Scientist: The target is the phage terminase small subunit from Xanthomonas campestris pv. translucens, possibly just one domain: MVTKKKTSPSWIDVKAKLIDVDRAGLLDLLQDLYAASKDNQAFLHARFRLGGDVLKPYKTTIDRWLWPDLCKRQDTSVPKAKKAIADYKKAAGTAEGLAELMVFYCEQAAGFSNDVGLDDEGHYAALARMFEQALNTVASLPPAQRPALRSRLNAVRKACHNIGYGVGDAMDDLLAAQPDNDRA

The starting design is a 71-residue minibinder: DDSDEDIERFVRDLLELFIDYIKGDDDDNEYNYEEFRRRYRRIMRRNSGLSKESRHRIFRSVLYFIRKHLQ

Modelled complex:
Amino acid sequence: MVTKKKTSPSWIDVKAKLIDVDRAGLLDLLQDLYAASKDNQAFLHARFRLGGDVLKPYKTTIDRWLWPDLCKRQDTSVPKAKKAIADYKKAAGTAEGLAELMVFYCEQAAGFSNDVGLDDEGHYAALARMFEQALNTVASLPPAQRPALRSRLNAVRKACHNIGYGVGDAMDDLLAAQPDNDRA
Amino acid sequence: DDSDEDIERFVRDLLELFIDYIKGDDDDNEYNYEEFRRRYRRIMRRNSGLSKESRHRIFRSVLYFIRKHLQ
């Protein structure tokens, strides 16, 4: 059998190193990772429900990539904003937290377009898709939690009617397809 | 005429906004930028005599000037 060595490491290589590390060594490594990155801190805080608002670091990232600091020449990035939601999903991923982050994403993306204008077809396609995902995730929540989130999504829909790219019409259709979502 | 006066007012409001932001404390950039956005939205509402499209165009022109000459 002939094998070729991979050119870049993967989780399999890391796991092979970790197998021989004892519990104290694993805790030391986790502490080092916690100290090395705010993303790792946010992950562990969300996983273990530590602190007051575990969603805040994820909202900060969404906000950074959907309503960037134009004075500092920062760009938007749909993939990096979506990654914040994916990272929260891996860390804790409660339906309530995911719904909040998806609604927040929609609010920031629509707000940026309304506030400053943006000629980016991908931005608007992603907004419509996230709006659909937010509606579906809100529908999975206990009924008492749905109205506040649906009201915020309805405000996003209304804000998008002056954006173009068909986003407002798409959101109208998505909301109308939600017969259990009675938020006019 | 009223259109020129509206443009001058909006440009003046924007320049004040950008200058205050640039002079702000960088230690809390997230908070300062949230305040920038709140003030910008107020300025947009107060200048509704200009179309939204015109306000976006003027905003980008002032932003270009700020980036080139004041930072």

Where do they meet?

Colleague: Mainly at the target's loop from Trp67 to Arg73 and its stretch from Asn114 to Gly117, with Asp63 alongside. All three binder helices take part. The structures and outcomes here are computed, with no affinity measurements behind them.

Scientist: Take the starting design as the baseline, the best so far. What do F18L and R67K do together?

Colleague: The candidate is predicted to bind more weakly. In the baseline, binder Phe18 rests against target Cys71, while binder Arg67 hydrogen-bonds to the target's Leu70 backbone and lies against its Arg73. The candidate has no reliable placement, so neither swap can be singled out.

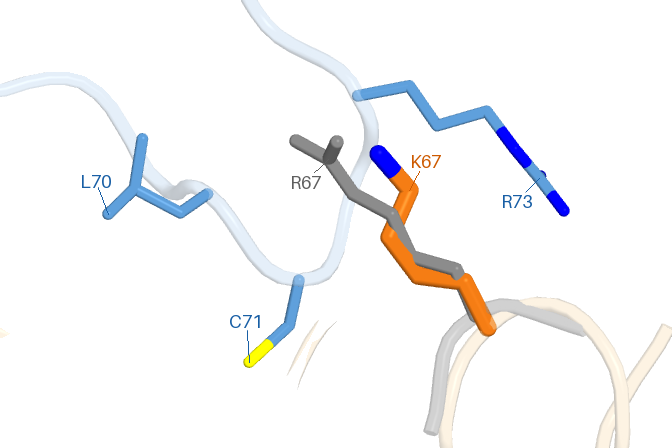
R67K near target Leu70, Cys71 and Arg73, with the old side chain gray, the new one orange and target residues blue. Dashes in these pictures mark polar contacts in a single prediction; the text counts only contacts that most of the models share.

Scientist: What about H56F with R67K?

Colleague: Predicted affinity decreases sharply. Binder His56, in helix 3, hydrogen-bonds to the backbone of target Asn114 and Asp115, which a phenylalanine side chain cannot do. That may matter, but the pose is uncertain and R67K could contribute.

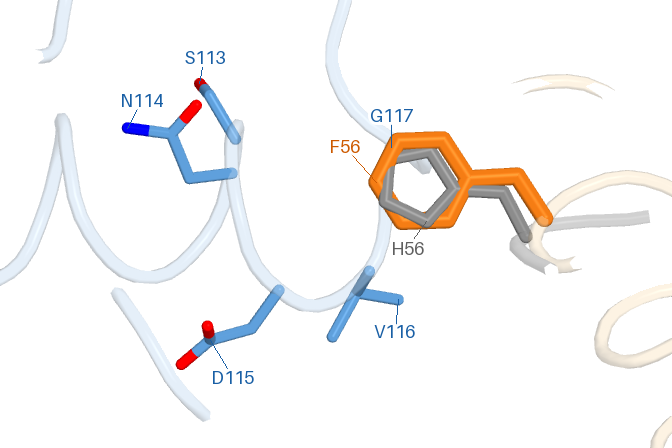
H56F beside target Ser113 through Gly117.

Scientist: And Y40N, in helix 2?

Colleague: Predicted binding is about the same. Binder Asn40 keeps tyrosine's hydrogen bond to the backbone of target Asp115. The ring's packing goes, but binder Met44 now touches Asp115, perhaps compensating. The baseline stays.

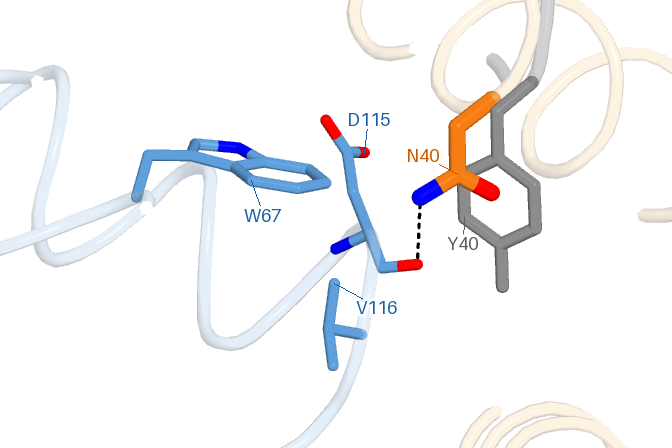
Y40N with target Trp67, Asp115 and Val116.

Scientist: How does Y33F fare?

Colleague: It is predicted to bind much more tightly, and becomes the baseline. Binder Tyr33, in helix 2, lies against target Trp67, Pro68 and Asp69 and hydrogen-bonds to the backbone of Pro68 and Leu70. Phenylalanine keeps the packing and gives up those bonds. Elsewhere, binder Lys52 gains a hydrogen bond to the backbone of target Asn162, while binder Glu30 loses its bond to target Thr60, and binder His56 its bond to Asp115.

Burying a hydroxyl means stripping away its water, and I infer that tyrosine's bonds don't repay that cost here. The contacts alone don't explain so large a gain.

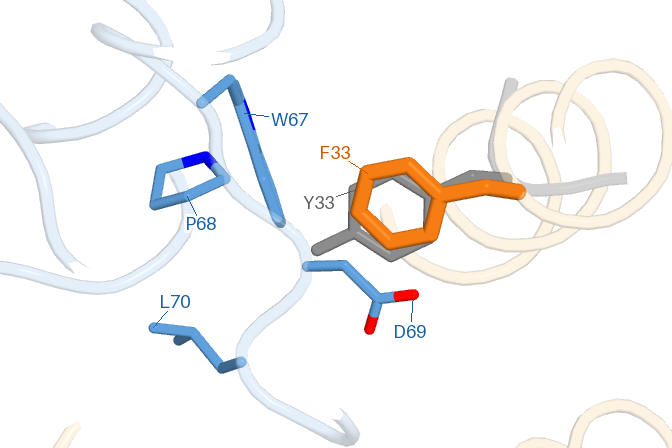
Y33F against target Trp67, Pro68, Asp69 and Leu70.

Scientist: On that baseline, what do E34Y and H56L do?

Colleague: They are expected to hurt considerably. Binder position 34 makes no lasting contact with either side chain. Binder Leu56 still touches target Val116, but lacks histidine's hydrogen bond to the Asn114 backbone and its contact with Gly117. That points toward H56L, though E34Y isn't ruled out.

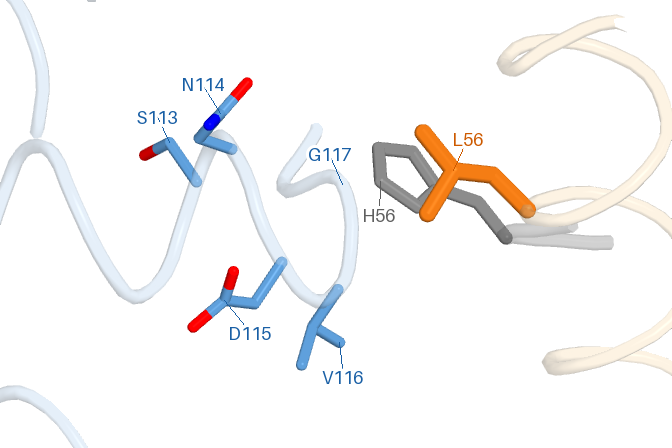
H56L beside target Ser113 through Gly117.

Scientist: What happens with K52W?

Colleague: The candidate is predicted to bind far worse. Binder Lys52, in helix 3, hydrogen-bonds to target Asn114 and the backbone of Asn162. With tryptophan, the complex can't be modelled with confidence. A bulky ring probably cannot replace a flexible amine at this polar spot.

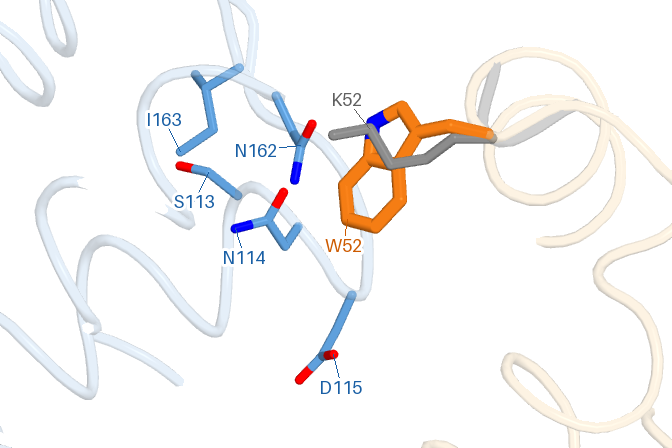
K52W laid onto the earlier design's pose, near target Ser113, Asn114, Asp115, Asn162 and Ile163.

Scientist: And F36W, in helix 2?

Colleague: It is far inferior by the score. Like the phenylalanine, binder Trp36 touches target Cys71, but binder Tyr21 loses its packing against target Asp69, and binder Leu63 loses Cys71. The larger ring may push its neighbours out of place.

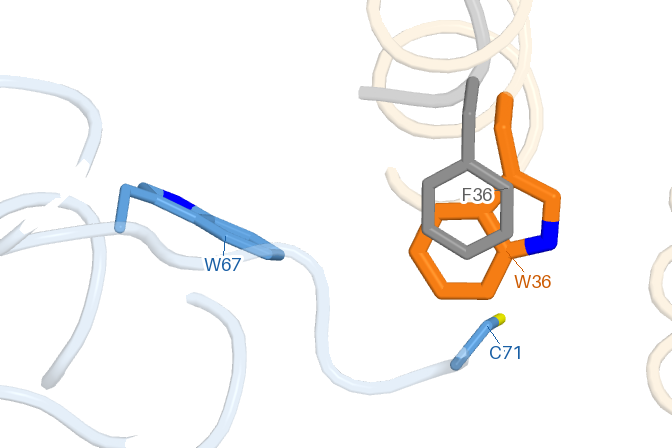
F36W with target Trp67 and Cys71.

Scientist: What does H56M do by itself?

Colleague: Predicted affinity decreases. Binder Met56 keeps contact with target Val116 but loses Gly117 and the hydrogen bond to the Asn114 backbone, much as leucine does. Binder Phe36 also leaves target Cys71, and gains elsewhere don't make up the difference. With this swap isolated, I infer that histidine's polar ring supplies something hydrophobic side chains cannot.

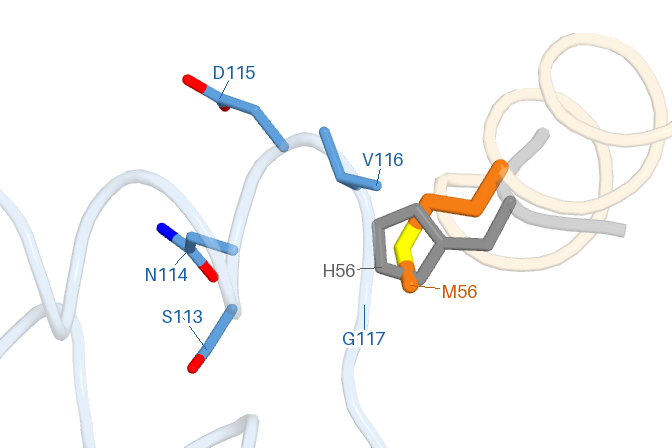
H56M beside target Ser113 through Gly117.

Scientist: How about F59K with R67V, both in helix 3?

Colleague: The pair is predicted to bind much more weakly, and yields no trustworthy pose. Binder Phe59 spans target Leu70 and Val116, so lysine would put a charge between hydrophobic side chains. That is a plausible cause, but valine also removes binder Arg67's side-chain hydrogen bonding, and the effects can't be separated.

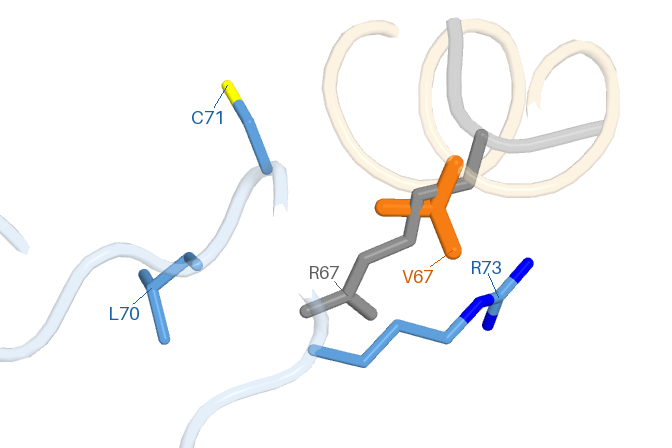
R67V laid onto the earlier design's pose, near target Leu70, Cys71 and Arg73.

Scientist: What about R41Q, in helix 2?

Colleague: It is expected to hurt. Binder Arg41 forms a salt bridge with target Asp115. Glutamine still hydrogen-bonds to that aspartate but is neutral, which suggests the positive charge itself is useful.

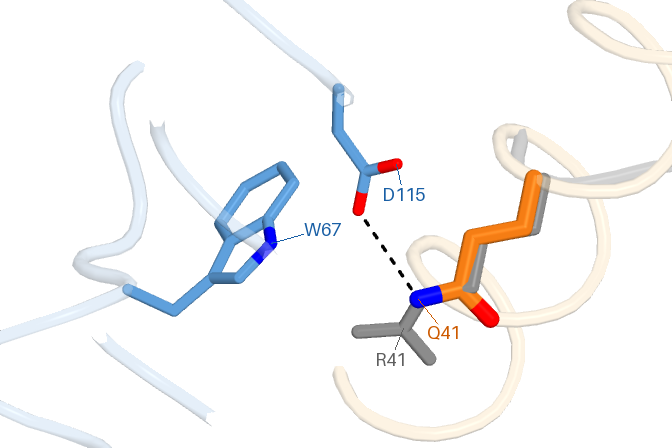
R41Q with target Trp67 and Asp115.

Scientist: And R41Y?

Colleague: Predicted affinity decreases steeply, and the binder's placement becomes uncertain. Tyrosine can't form the salt bridge to target Asp115 either, and its rigid ring may fit less readily than glutamine.

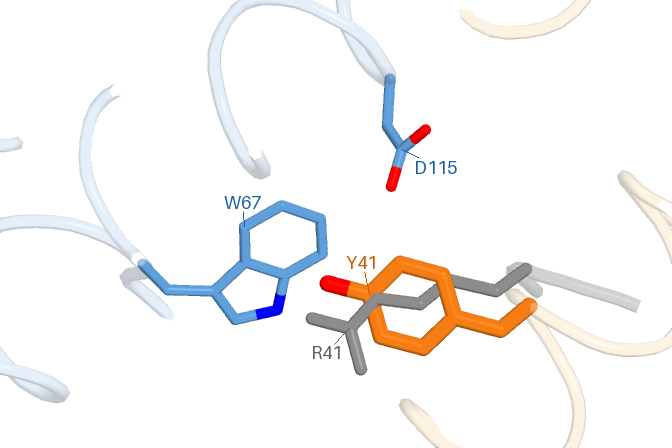
R41Y with target Trp67 and Asp115.

Scientist: What comes of E30Y with F33T?

Colleague: That candidate is predicted to bind far worse, with no dependable structure. In the baseline, binder Glu30 only grazes target Lys56 and Thr60, whereas binder Phe33 covers target Trp67, Pro68 and Asp69. Threonine is probably too small to do the same, although the pairing leaves the cause open.

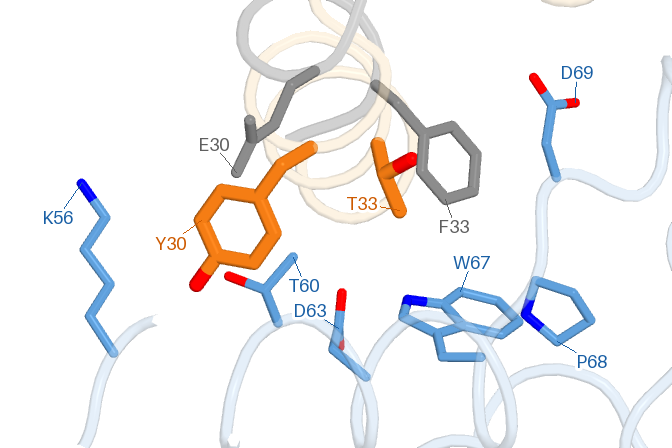
F33T and E30Y near target Lys56, Thr60, Asp63, Trp67, Pro68 and Asp69.

Scientist: And F36Y with R37F?

Colleague: They are far inferior by the score. Binder Arg37 forms a salt bridge with target Asp63 and leans on Trp67; phenylalanine cannot supply that charge. Binder Tyr36 adds a hydroxyl to the ring beside target Cys71. Either could be responsible, and the pose is too doubtful to tell.

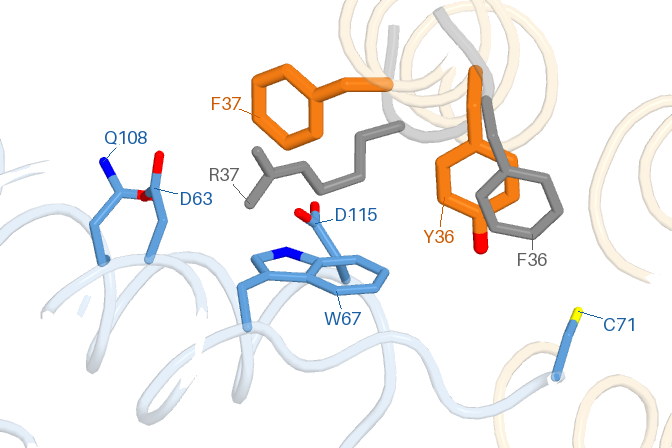
R37F and F36Y laid onto the earlier design's pose, near target Asp63, Trp67, Cys71, Gln108 and Asp115.

Scientist: What does E30Q do?

Colleague: Predicted affinity hardly moves. Binder Glu30 only brushes the target, and glutamine makes no persistent contact, so this charge seems dispensable. Binder His56 regains its contacts with target Asp115, without a net benefit.

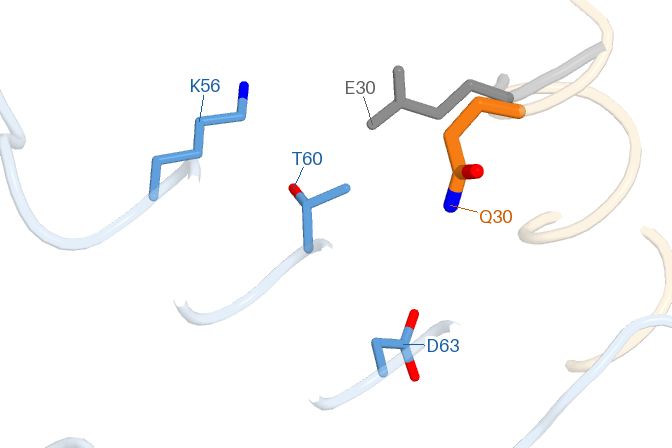
E30Q near target Lys56, Thr60 and Asp63.

Scientist: How does F36M compare?

Colleague: It is level with the baseline by the score, and isn't kept. Binder Met36 gives up the contact with target Cys71, while binder Tyr40 picks up target Val116 and binder His56 bonds to the Asp115 backbone. Set beside tryptophan, this suggests that avoiding extra bulk matters more here than touching Cys71.

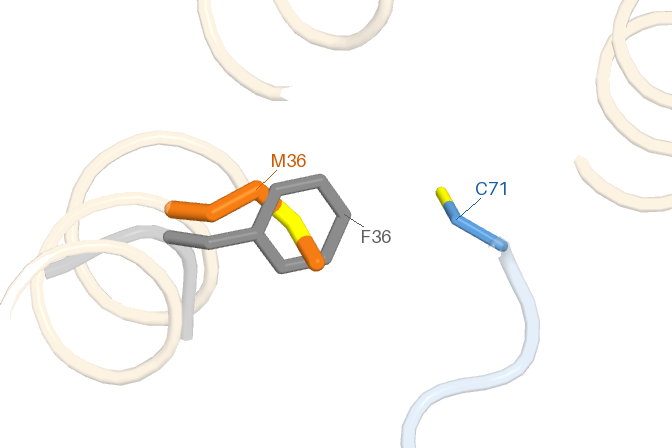
F36M with target Cys71.

Scientist: What about R67L?

Colleague: It is predicted to bind better, and is carried forward. Binder Arg67 hydrogen-bonds to the backbone of target Leu70, but sits close to the positive charge of target Arg73. Leucine gives up that bond, packs against Cys71 and Arg73, and uses its own backbone to hydrogen-bond to Arg73. Relief of charge repulsion and added packing probably both help. Lysine would keep the repulsion, and valine appears only alongside F59K, so those candidates don't contradict this reading.

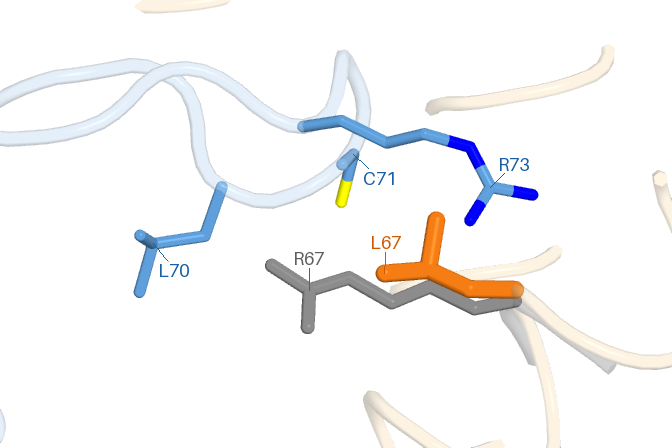
R67L beside target Leu70, Cys71 and Arg73.

Scientist: And K23L with R60W?

Colleague: Predicted affinity increases, making this the baseline. Binder position 23, in helix 1, has no stable target contact before or after. Binder Arg60, in helix 3, hydrogen-bonds to the backbone of target Gly117. Tryptophan keeps that bond, adds one to the Val116 backbone, and packs against Leu70 and Val116. Elsewhere, binder Lys52 gains packing against target Asn114, and binder Asn29 loses its bond to target Lys72.

Tryptophan's large nonpolar face and ring NH seem suited to hydrophobic side chains beside exposed backbone. Still, K23L could help indirectly, so neither swap gets sole credit.

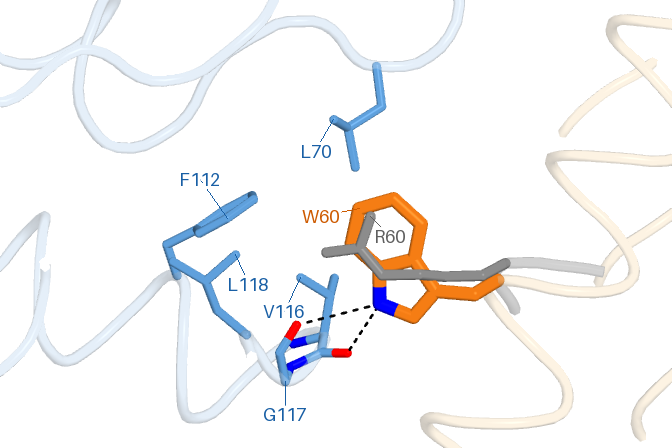
R60W with target Leu70, Phe112, Val116, Gly117 and Leu118.

Scientist: Which design is best overall?

Colleague: The one carrying K23L, Y33F, R60W and R67L. It is predicted to bind much more tightly than the start, with a confidently modelled interface. Its sequence is: DDSDEDIERFVRDLLELFIDYILGDDDDNEYNFEEFRRRYRRIMRRNSGLSKESRHRIFWSVLYFILKHLQ

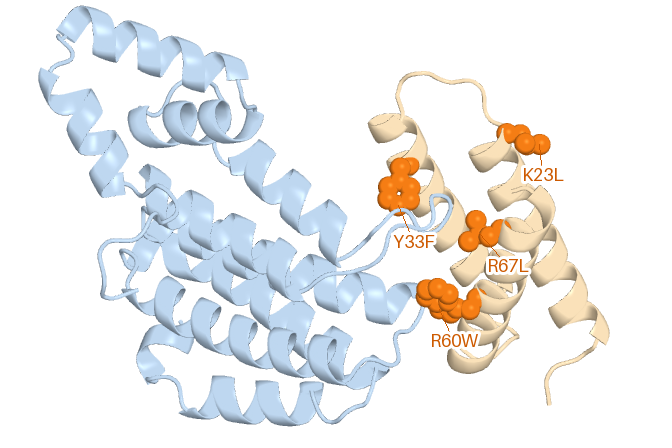
The final complex, with the target pale blue, the binder pale orange and side chains that differ from the start as orange spheres.

Scientist: So what does this target want from a binder?

Colleague: The predictions favor hydrophobic cover for its Trp67 to Cys71 loop. That means phenylalanine at binder position 33, the clearest gain, and leucine at 67, with binder Phe18, Tyr21 and Leu63 also around target Cys71. In the best design, binder Phe59 and Trp60 bridge target Leu70 and Val116, though neither is tested alone.

Around that patch, the predictions favor polar partners: binder Arg41 for target Asp115, binder His56 for the backbone near target Asn114, binder Lys52 for Asn114 itself and, less certainly, binder Arg37 for target Asp63. Binder positions 30 and 40 tolerate glutamine and asparagine, respectively, and 36 accepts methionine.

They disfavor a hydroxyl on the ring at binder position 33, tryptophan at 36 or 52, hydrophobic replacements at 56, loss of the charge at 41, and a positive charge facing target Arg73.